# A nanobody against the helical face of a Sphingobacteriaceae integrase-like protein

The nanobody covers a largely helical surface of an integrase-like protein from Sphingobacteriaceae. A long helix exposes threonine, tyrosine, charged side chains and tryptophan, flanked by a lysine-bearing loop and the target's aromatic C-terminus. All structures and binding changes described here are computed, with none measured experimentally.

Target sequence: MRTNINLLFYLKKRSTYKNGPVAIYLRFTVDGQRAEASTGKTCDPSRWNTQADRAIGTKEDARTLNSYLDTLQAKAQEIHRWMTANDEMVTAESLKNRFIYW

Starting nanobody: QVQLVESGGGLVQPGGSLRLSCVDSRSNLKILLDNWYRQAPGKERELVAALIGGEITDYADSVKGRFTISRDNAKNTVYLQMRDLKPEDTAVYYCNLFALGLPGLSPWGQGTQVTVSS

The predicted pose of the binder on its target:
Amino acid sequence: MRTNINLLFYLKKRSTYKNGPVAIYLRFTVDGQRAEASTGKTCDPSRWNTQADRAIGTKEDARTLNSYLDTLQAKAQEIHRWMTANDEMVTAESLKNRFIYW
Amino acid sequence: QVQLVESGGGLVQPGGSLRLSCVDSRSNLKILLDNWYRQAPGKERELVAALIGGEITDYADSVKGRFTISRDNAKNTVYLQMRDLKPEDTAVYYCNLFALGLPGLSPWGQGTQVTVSS
């Protein structure tokens, strides 16, 4: 049986944030439970489209970042498909752990 | 099973160059993403360079213009060419990849130590 998952890229601002680029995280949501992993990338909040969960614009820097994020999303989706096909329990934590450490 | 083997590190003076190699012993992989990471003592592992779909390169700001990622598919090898090395580049360097068909089966290797000091 396939477990539904939700994947979201977001800017993880610290409470001390003032300006400048913010780290981009990938959030895994499974059955209302969440886990997250760093993407290793940053984006200035003024250049981030929260609703699209992607960088704004079509210039080279935005296209490169968005291509990288697309590939990470594909990785997470492929891991989910593999875990489901192998009857592994899919939780937010288990999906994140396979994404980070495998 | 041996999957990823990093090599090419060493001790080098500031301003020097090294080329790191990462060999995957598996064959017939469709590679969608190659990465180089590094980890200095007491710090978290950080992304240094990415090669997306074998074509699009992306780099951390701290290494832009100095490092180049590339892949030789005939040798199943990804490279990190490092130039103008600085003491802050001192770290253990790791490669990682995402390929179709084997998700979650590319565990981290031992890495290769790069030390930049006079």
């Amino acid at each position: 049986m396939r477990t539904n998952i939700n994947l979201l890229f977001y800017l993880k601002k610290r409470s001390t944030y003032k300006n400048g680029p913010v780290a981009i995280y990938l959030r895994f949501t499974v059955d209302g439970q969440r886990a997250e992993a760093s993407t290793g990338k940053t984006c200035d909040p003024s250049r981030w489209n929260t609703q699209a969960d992607r960088a704004i614009g079509t210039k080279e820097d935005a296209r490169t970042l968005n291509s990288y994020l697309d590939t990470l999303q594909a990785k997470a989706q492929e891991i989910h498909r593999w875990m489901t096909a192998n009857d592994e329990m899919v939780t937010a934590e288990s999906l994140k752990n396979r994404f980070i450490y495998w | 099973q041996v999957q990823l083997v990093e090599s090419g590190g060493g001790l080098v003076q500031p301003g020097g160059s090294l080329r790191l190699s990462c060999v995957d012993s598996r064959s017939n992989l469709k590679i969608l993403l190659d990465n180089w990471y590094r980890q200095a003592p007491g710090k978290e592992r950080e992304l240094v360079a990415a090669l997306i779909g074998g074509e699009i390169t992306d780099y951390a700001d701290s290494v832009k213009g100095r490092f180049t990622i590339s892949r030789d598919n005939a040798k199943n090898t990804v490279y990190l060419q490092m130039r103008d090395l600085k003491p802050e580049d001192t770290a253990v360097y790791y490669c990682n990849l995402f390929a179709l068909g084997l998700p979650g089966l590319s565990p981290w290797g031992q890495g290769t130590q790069v030390t930049v000091s006079s």

Numbering is sequential along each chain and follows no antibody scheme. At the start, binder L33 (CDR1), L47 (framework), A50 and I52 (both CDR2) surround target Y68, while F98 (CDR3) lies farther along the same helix. Each step mutates the reference, meaning the best design so far, and is compared with it.

## CDR1 and CDR2 along the helix

Step 1, L33T/P103L, is strongly disfavored by the calculation. In the reference, binder L33 rests on target Y68 and T71, and P103 in CDR3 grazes target W82. The variant has no reliable pose. Threonine may be too short and polar to cover the tyrosine, but the two mutations cannot be separated.

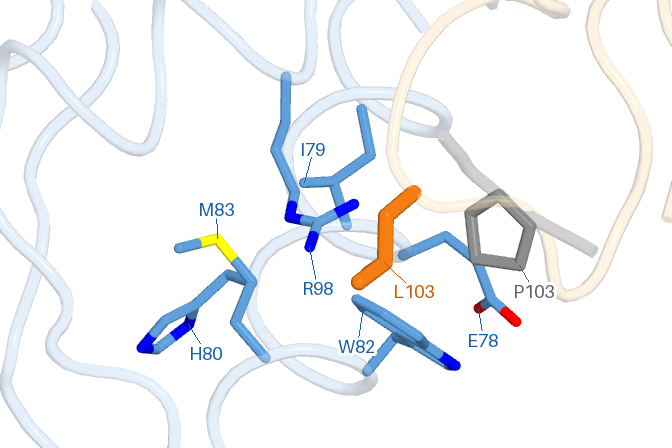
P103L overlaid on the reference pose near target E78, I79 and W82, with the old side chain gray, the new one orange and target residues blue. These views use one predicted model apiece and draw its polar contacts as dashes; the text goes by what most predictions agree on, which may be fewer bonds.

Step 2 makes I56K in CDR2 and is predicted to destabilize the complex greatly. The isoleucine lies against target T64, and with lysine the binder cannot be placed with confidence. A branched hydrocarbon probably suits the threonine's methyl group better than a flexible chain whose charge needs water.

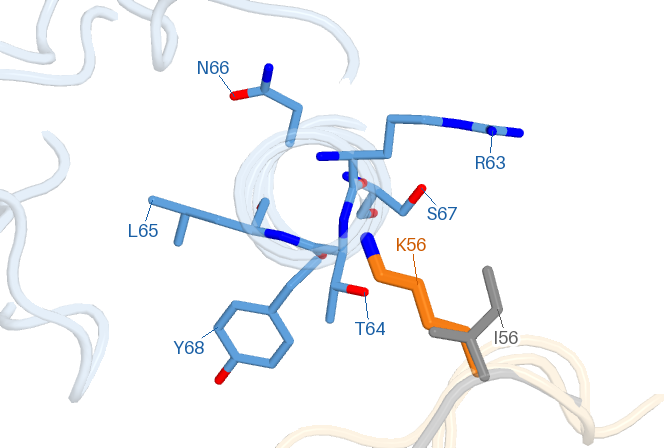
I56K superimposed on the reference pose, with target R63, T64, S67 and Y68.

The calculation strongly disfavors step 3, L33S/I56T. Small hydroxyl-bearing residues replace the leucine on target Y68 and T71 and the isoleucine on target T64, and no dependable pose emerges. Lost nonpolar coverage of the helix is a likely cause, at either site or both.

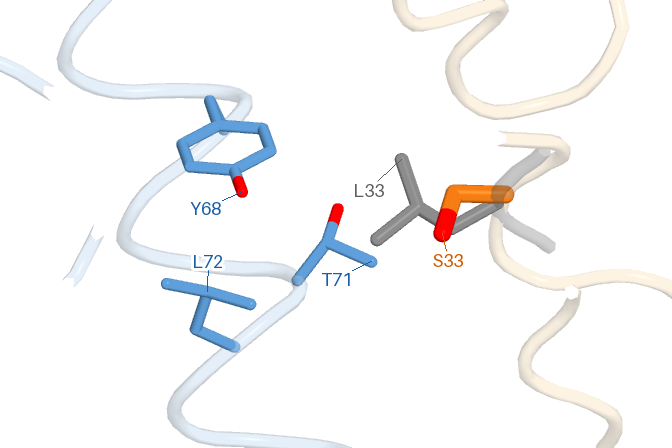
L33S laid onto the reference pose beside target Y68, T71 and L72.

Step 4, D58V in CDR2, is predicted to stabilize the complex and becomes the reference. The aspartate forms a salt bridge with target K41 and touches T64, whereas valine sits against target K41 and Y68. Binder L47 also gains contact with target G40, and the backbone of binder Y59 hydrogen-bonds to target K41. Covering the lysine's hydrocarbon stem and the tyrosine ring seems worth more here than pairing the charges.

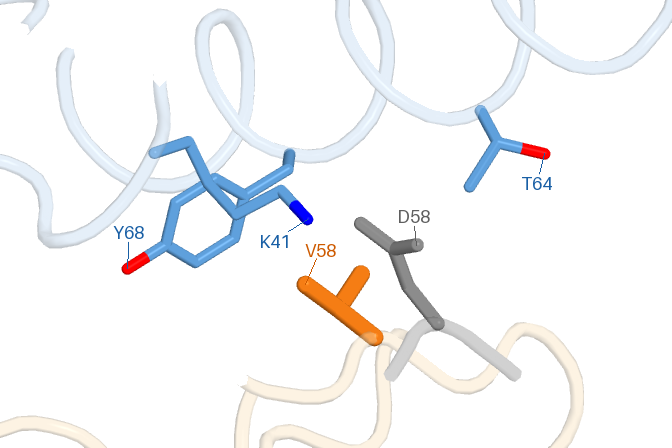
D58V with target K41, T64 and Y68.

## CDR3 and CDR2 across the helical face

In step 5, the CDR3 pair L97F/F98R is heavily disfavored. Binder L97 only brushes target W102, but F98 lies across target A74, K75 and E78. The variant's placement is uncertain. Arginine could in principle pair with the glutamate, yet may be a poor substitute for a nonpolar ring beside a lysine. The added bulk of L97F may also matter.

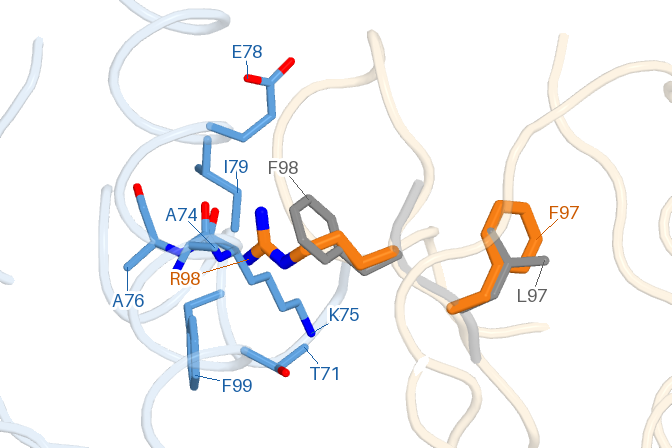
L97F/F98R overlaid on the reference pose, with target residues including A74, K75 and E78.

Step 6 introduces N96D/P103Q in CDR3, with a large predicted destabilization. In the reference, binder N96 hydrogen-bonds to the backbone of target W102, and P103 contacts target W82 and W102. No trustworthy pose remains. Aspartate lacks asparagine's hydrogen-bond donor, which could explain the loss, although the glutamine's share is unknown.

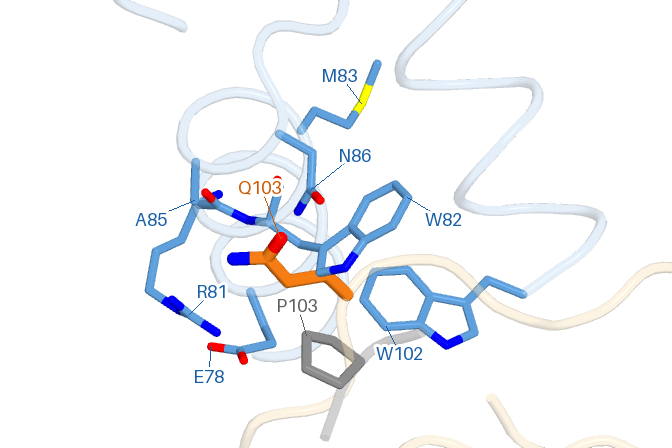
P103Q laid onto the reference pose near target E78, W82 and W102.

V58N/L105P, step 7, is strongly disfavored by the calculation. Binder V58 covers target K41 and Y68, and L105 in CDR3 leans on target R98. The new contacts cannot be read reliably. Asparagine restores polarity where valine was favored, while proline shortens a side chain and constrains the loop, so either could be responsible.

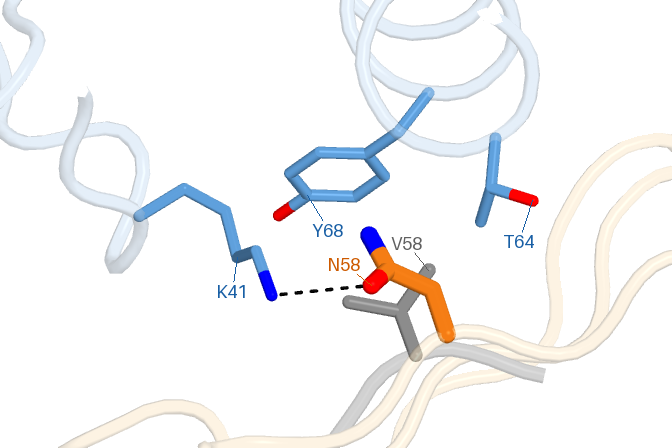
V58N with target K41, T64 and Y68.

Step 8 combines A50S/G104Y and is predicted to destabilize the complex severely. Binder A50 sits against target Y68, while G104 in CDR3 just reaches target W82 and W102. The variant finds no convincing pose. Serine may bury a hydroxyl without a partner, or tyrosine may be too large for this part of the loop.

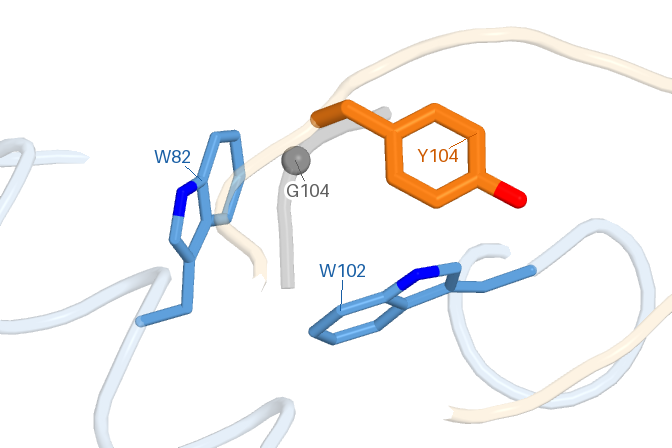
G104Y superimposed on the reference pose beside target W82 and W102.

The calculation favors step 9, I52V/G104P, and both mutations carry forward. The smaller valine keeps isoleucine's contacts with target S67 and Y68. Proline packs against target W82 and W102, which glycine hardly meets. Its ring suits aromatic faces and may also stiffen CDR3, a plausible source of the gain, though neither mutation is tested alone.

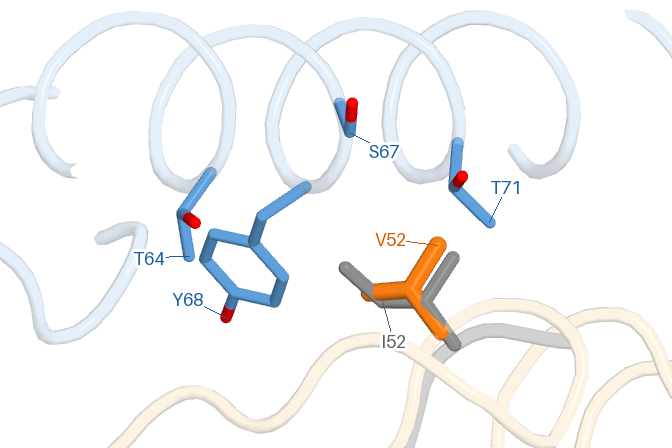
I52V with target T64, S67, Y68 and T71.

## The CDR1 edge

Step 10, K30E, leaves predicted stability about unchanged, so the reference stays. Neither side chain makes a lasting target contact, which probably explains why reversing the charge matters little. Elsewhere, binder D61 gains a hydrogen bond to target T42, and binder L47 loses contact with target Y68.

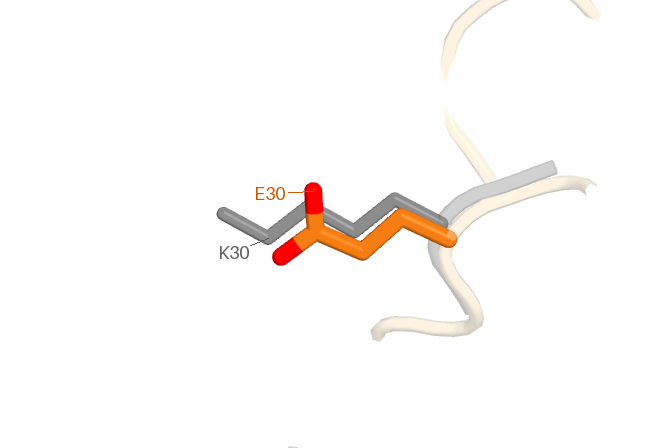
K30E, with no target residue near enough to draw.

## CDR3 around target E78, W82 and W102

Step 11, A99W/P103Y, is strongly disfavored. Binder A99 skims target W102, and the tryptophan replacing it only skims target E78. Tyrosine keeps proline's contact with target W82. Framework W108 gains contacts with target Y101 and W102, but binder F98 loses target W102 and binder L47 loses target K41. The two large rings may shift the binder while adding little packing of their own.

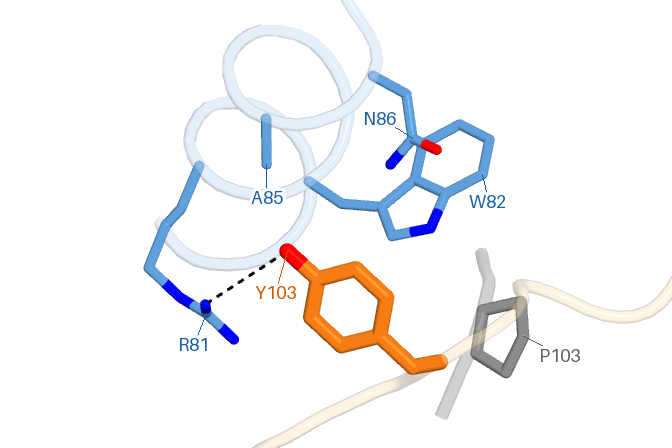
P103Y with target R81, W82, A85 and N86.

A large destabilization is predicted for step 12, F98Y/G101S. Binder F98 now spans target T71, A74, K75, E78 and W102, of which tyrosine retains only K75 and E78. Serine loses glycine's faint contact with target E78. Some contacts form elsewhere, but others disappear, including binder N96's hydrogen bond to target W102. The site may have no room for the tyrosine hydroxyl, or the loop may need glycine's flexibility.

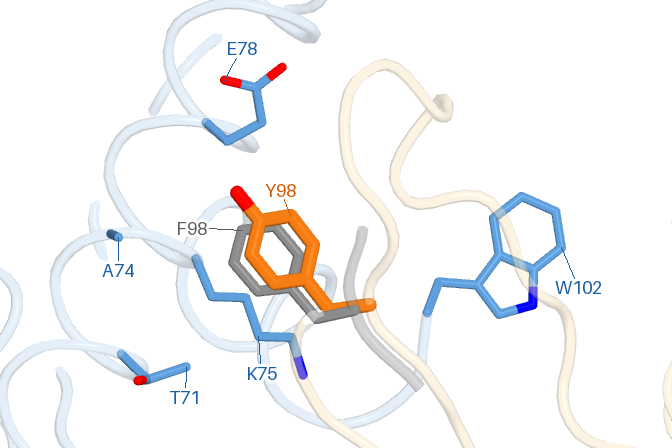
F98Y among target T71, A74, K75, E78 and W102.

Step 13, L102I/P103K, is neither favored nor disfavored and is not kept. Isoleucine, like leucine, stays at the fringe of target W102, and lysine maintains proline's contact with target W82. Binder position 103 evidently does not require proline, perhaps because lysine's hydrocarbon stem can also lie on the ring.

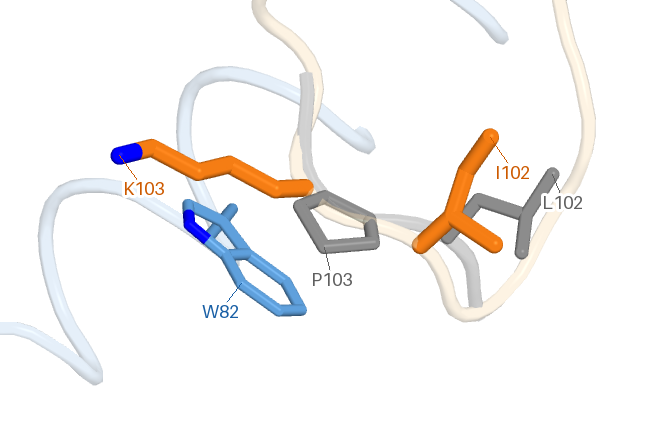
L102I/P103K beside target W82.

## The target's helix and C-terminus against the three CDRs

L33Q/L105F in step 14 is predicted to destabilize the complex greatly. Binder L33 covers target Y68 and T71, while L105 now has only a glancing contact with target R98. The variant cannot be docked reliably. As in steps 1 and 3, a polar replacement for L33 accompanies a large loss, which suggests a need for hydrocarbon there, although each case includes a second mutation.

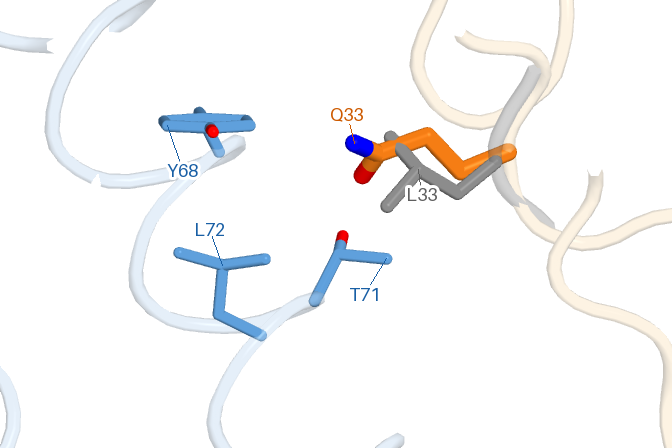
L33Q overlaid on the reference pose with target Y68, T71 and L72.

Step 15, P104S/S106T in CDR3, is disfavored by the calculation. Serine at 104 trades proline's packing on target W82 and W102 for contact and a hydrogen bond with target E78, while binder position 106 remains peripheral. Binder N96 loses its hydrogen bond, and binder P103 and L47 leave target W82 and K41, respectively. The new polar bond apparently does not repay these losses.

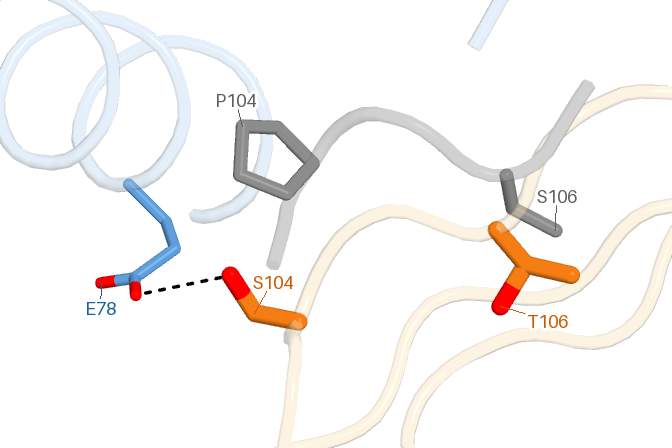
P104S/S106T near target E78, with the old binder laid onto the new pose.

The calculation is essentially indifferent to step 16, L102V/P103I, and the reference stands. Valine gives up leucine's marginal contact with target W102, while isoleucine takes proline's place on target W82. Binder F98 loses target W102, and binder W108 gains a hydrogen bond to the backbone of target Y101. Both mutated positions again appear to allow some variety.

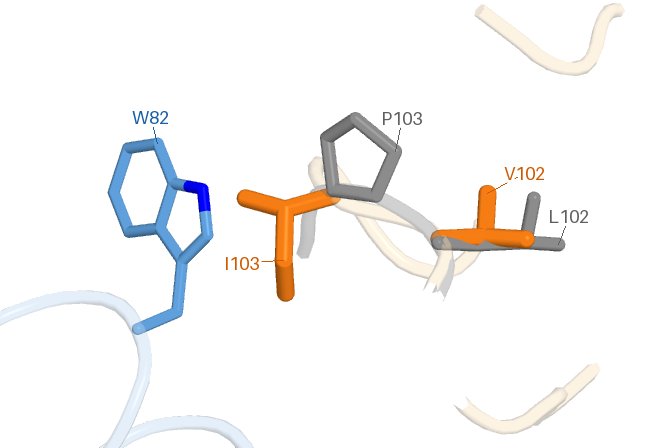
L102V/P103I beside target W82.

Step 17, F98L alone, is strongly disfavored. The phenylalanine bridges target T71, A74, K75 and E78 on the helix and W102 at the C-terminus, and with leucine there is no credible pose. Hydrophobicity by itself therefore seems insufficient, and the ring's reach and flat face probably matter.

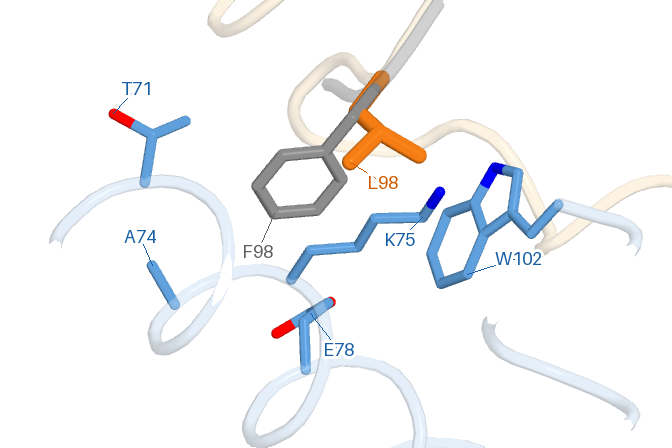
F98L superimposed on the reference pose among target T71, A74, K75, E78 and W102.

Step 18 makes E55D/T57A in CDR2, is predicted to stabilize the complex and becomes the reference. Neither acid at binder position 55 holds a steady contact, and alanine, like threonine, merely grazes target T64. Binder L47 loses contact with target Y68. The contacts do not explain the gain.

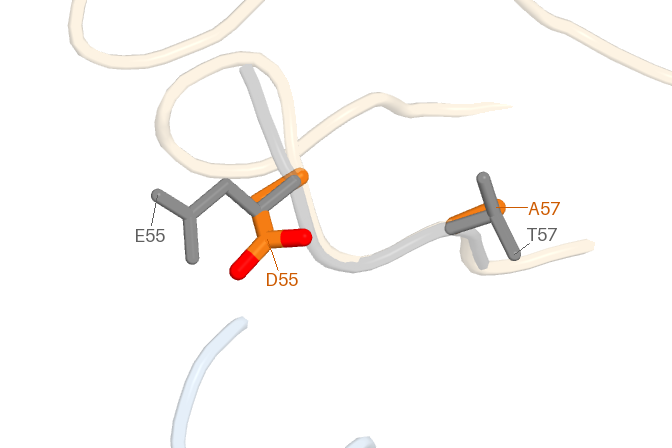
E55D/T57A, with no target residue close enough to draw.

For step 19, F98I/G101N in CDR3, the calculation predicts severe destabilization. Isoleucine replaces the ring that links the target's helix to its W102, and asparagine replaces a glycine that brushes target E78. The resulting pose is unreliable. Given the result for F98L, losing the ring may be enough, though G101N could contribute.

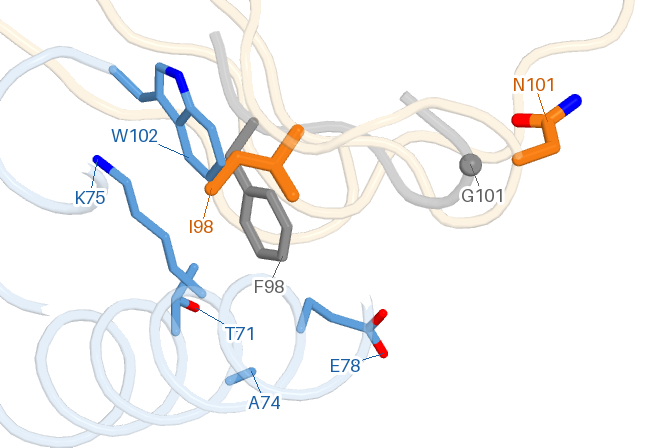
F98I/G101N with target T71, A74, K75, E78 and W102.

## The whole interface

The best design is the one from step 18. It carries I52V/E55D/T57A/D58V/G104P, is strongly favored over the start by the calculation, and has a confidently predicted interface.

Final nanobody: QVQLVESGGGLVQPGGSLRLSCVDSRSNLKILLDNWYRQAPGKERELVAALVGGDIAVYADSVKGRFTISRDNAKNTVYLQMRDLKPEDTAVYYCNLFALGLPPLSPWGQGTQVTVSS

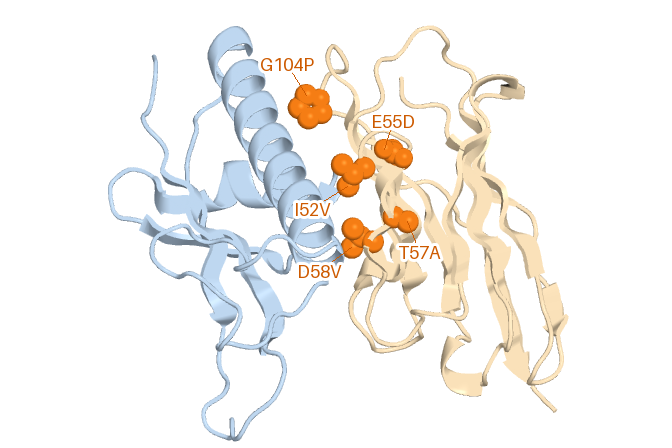
The final complex, with the target pale blue, the binder pale orange and side chains that differ from the start as orange spheres.

The predictions favor compact nonpolar side chains around target Y68, supplied by binder L33, A50, V52 and V58, with I56 covering target T64. At binder position 58, valine is preferred even to an aspartate that forms a salt bridge. Hydrogen bonds border this packing, from the binder's Y59 backbone, D61 and N96 to target K41, T42 and the W102 backbone, respectively.

In CDR3, the predictions favor phenylalanine at 98, lying across the helix and reaching target W102. They also favor designs with proline at 104, which in the final model nestles among target I79, W82, R98 and W102. Binder P103 and L105 add cover on target W82, and framework W108 rests on target Y101. There is some freedom in the binder, since K30E, L102I/P103K and L102V/P103I change little.

The clearest things to avoid, each shown by a single mutation, are lysine at binder position 56, aspartate at 58 and leucine at 98. Paired mutations also caution, less directly, against polar residues at 33, 50, 56 and 58, aspartate at 96, other replacements for F98 or G101, large aromatics at 99, 103 and 104, and exchanging the packing of P104 for a serine hydrogen bond.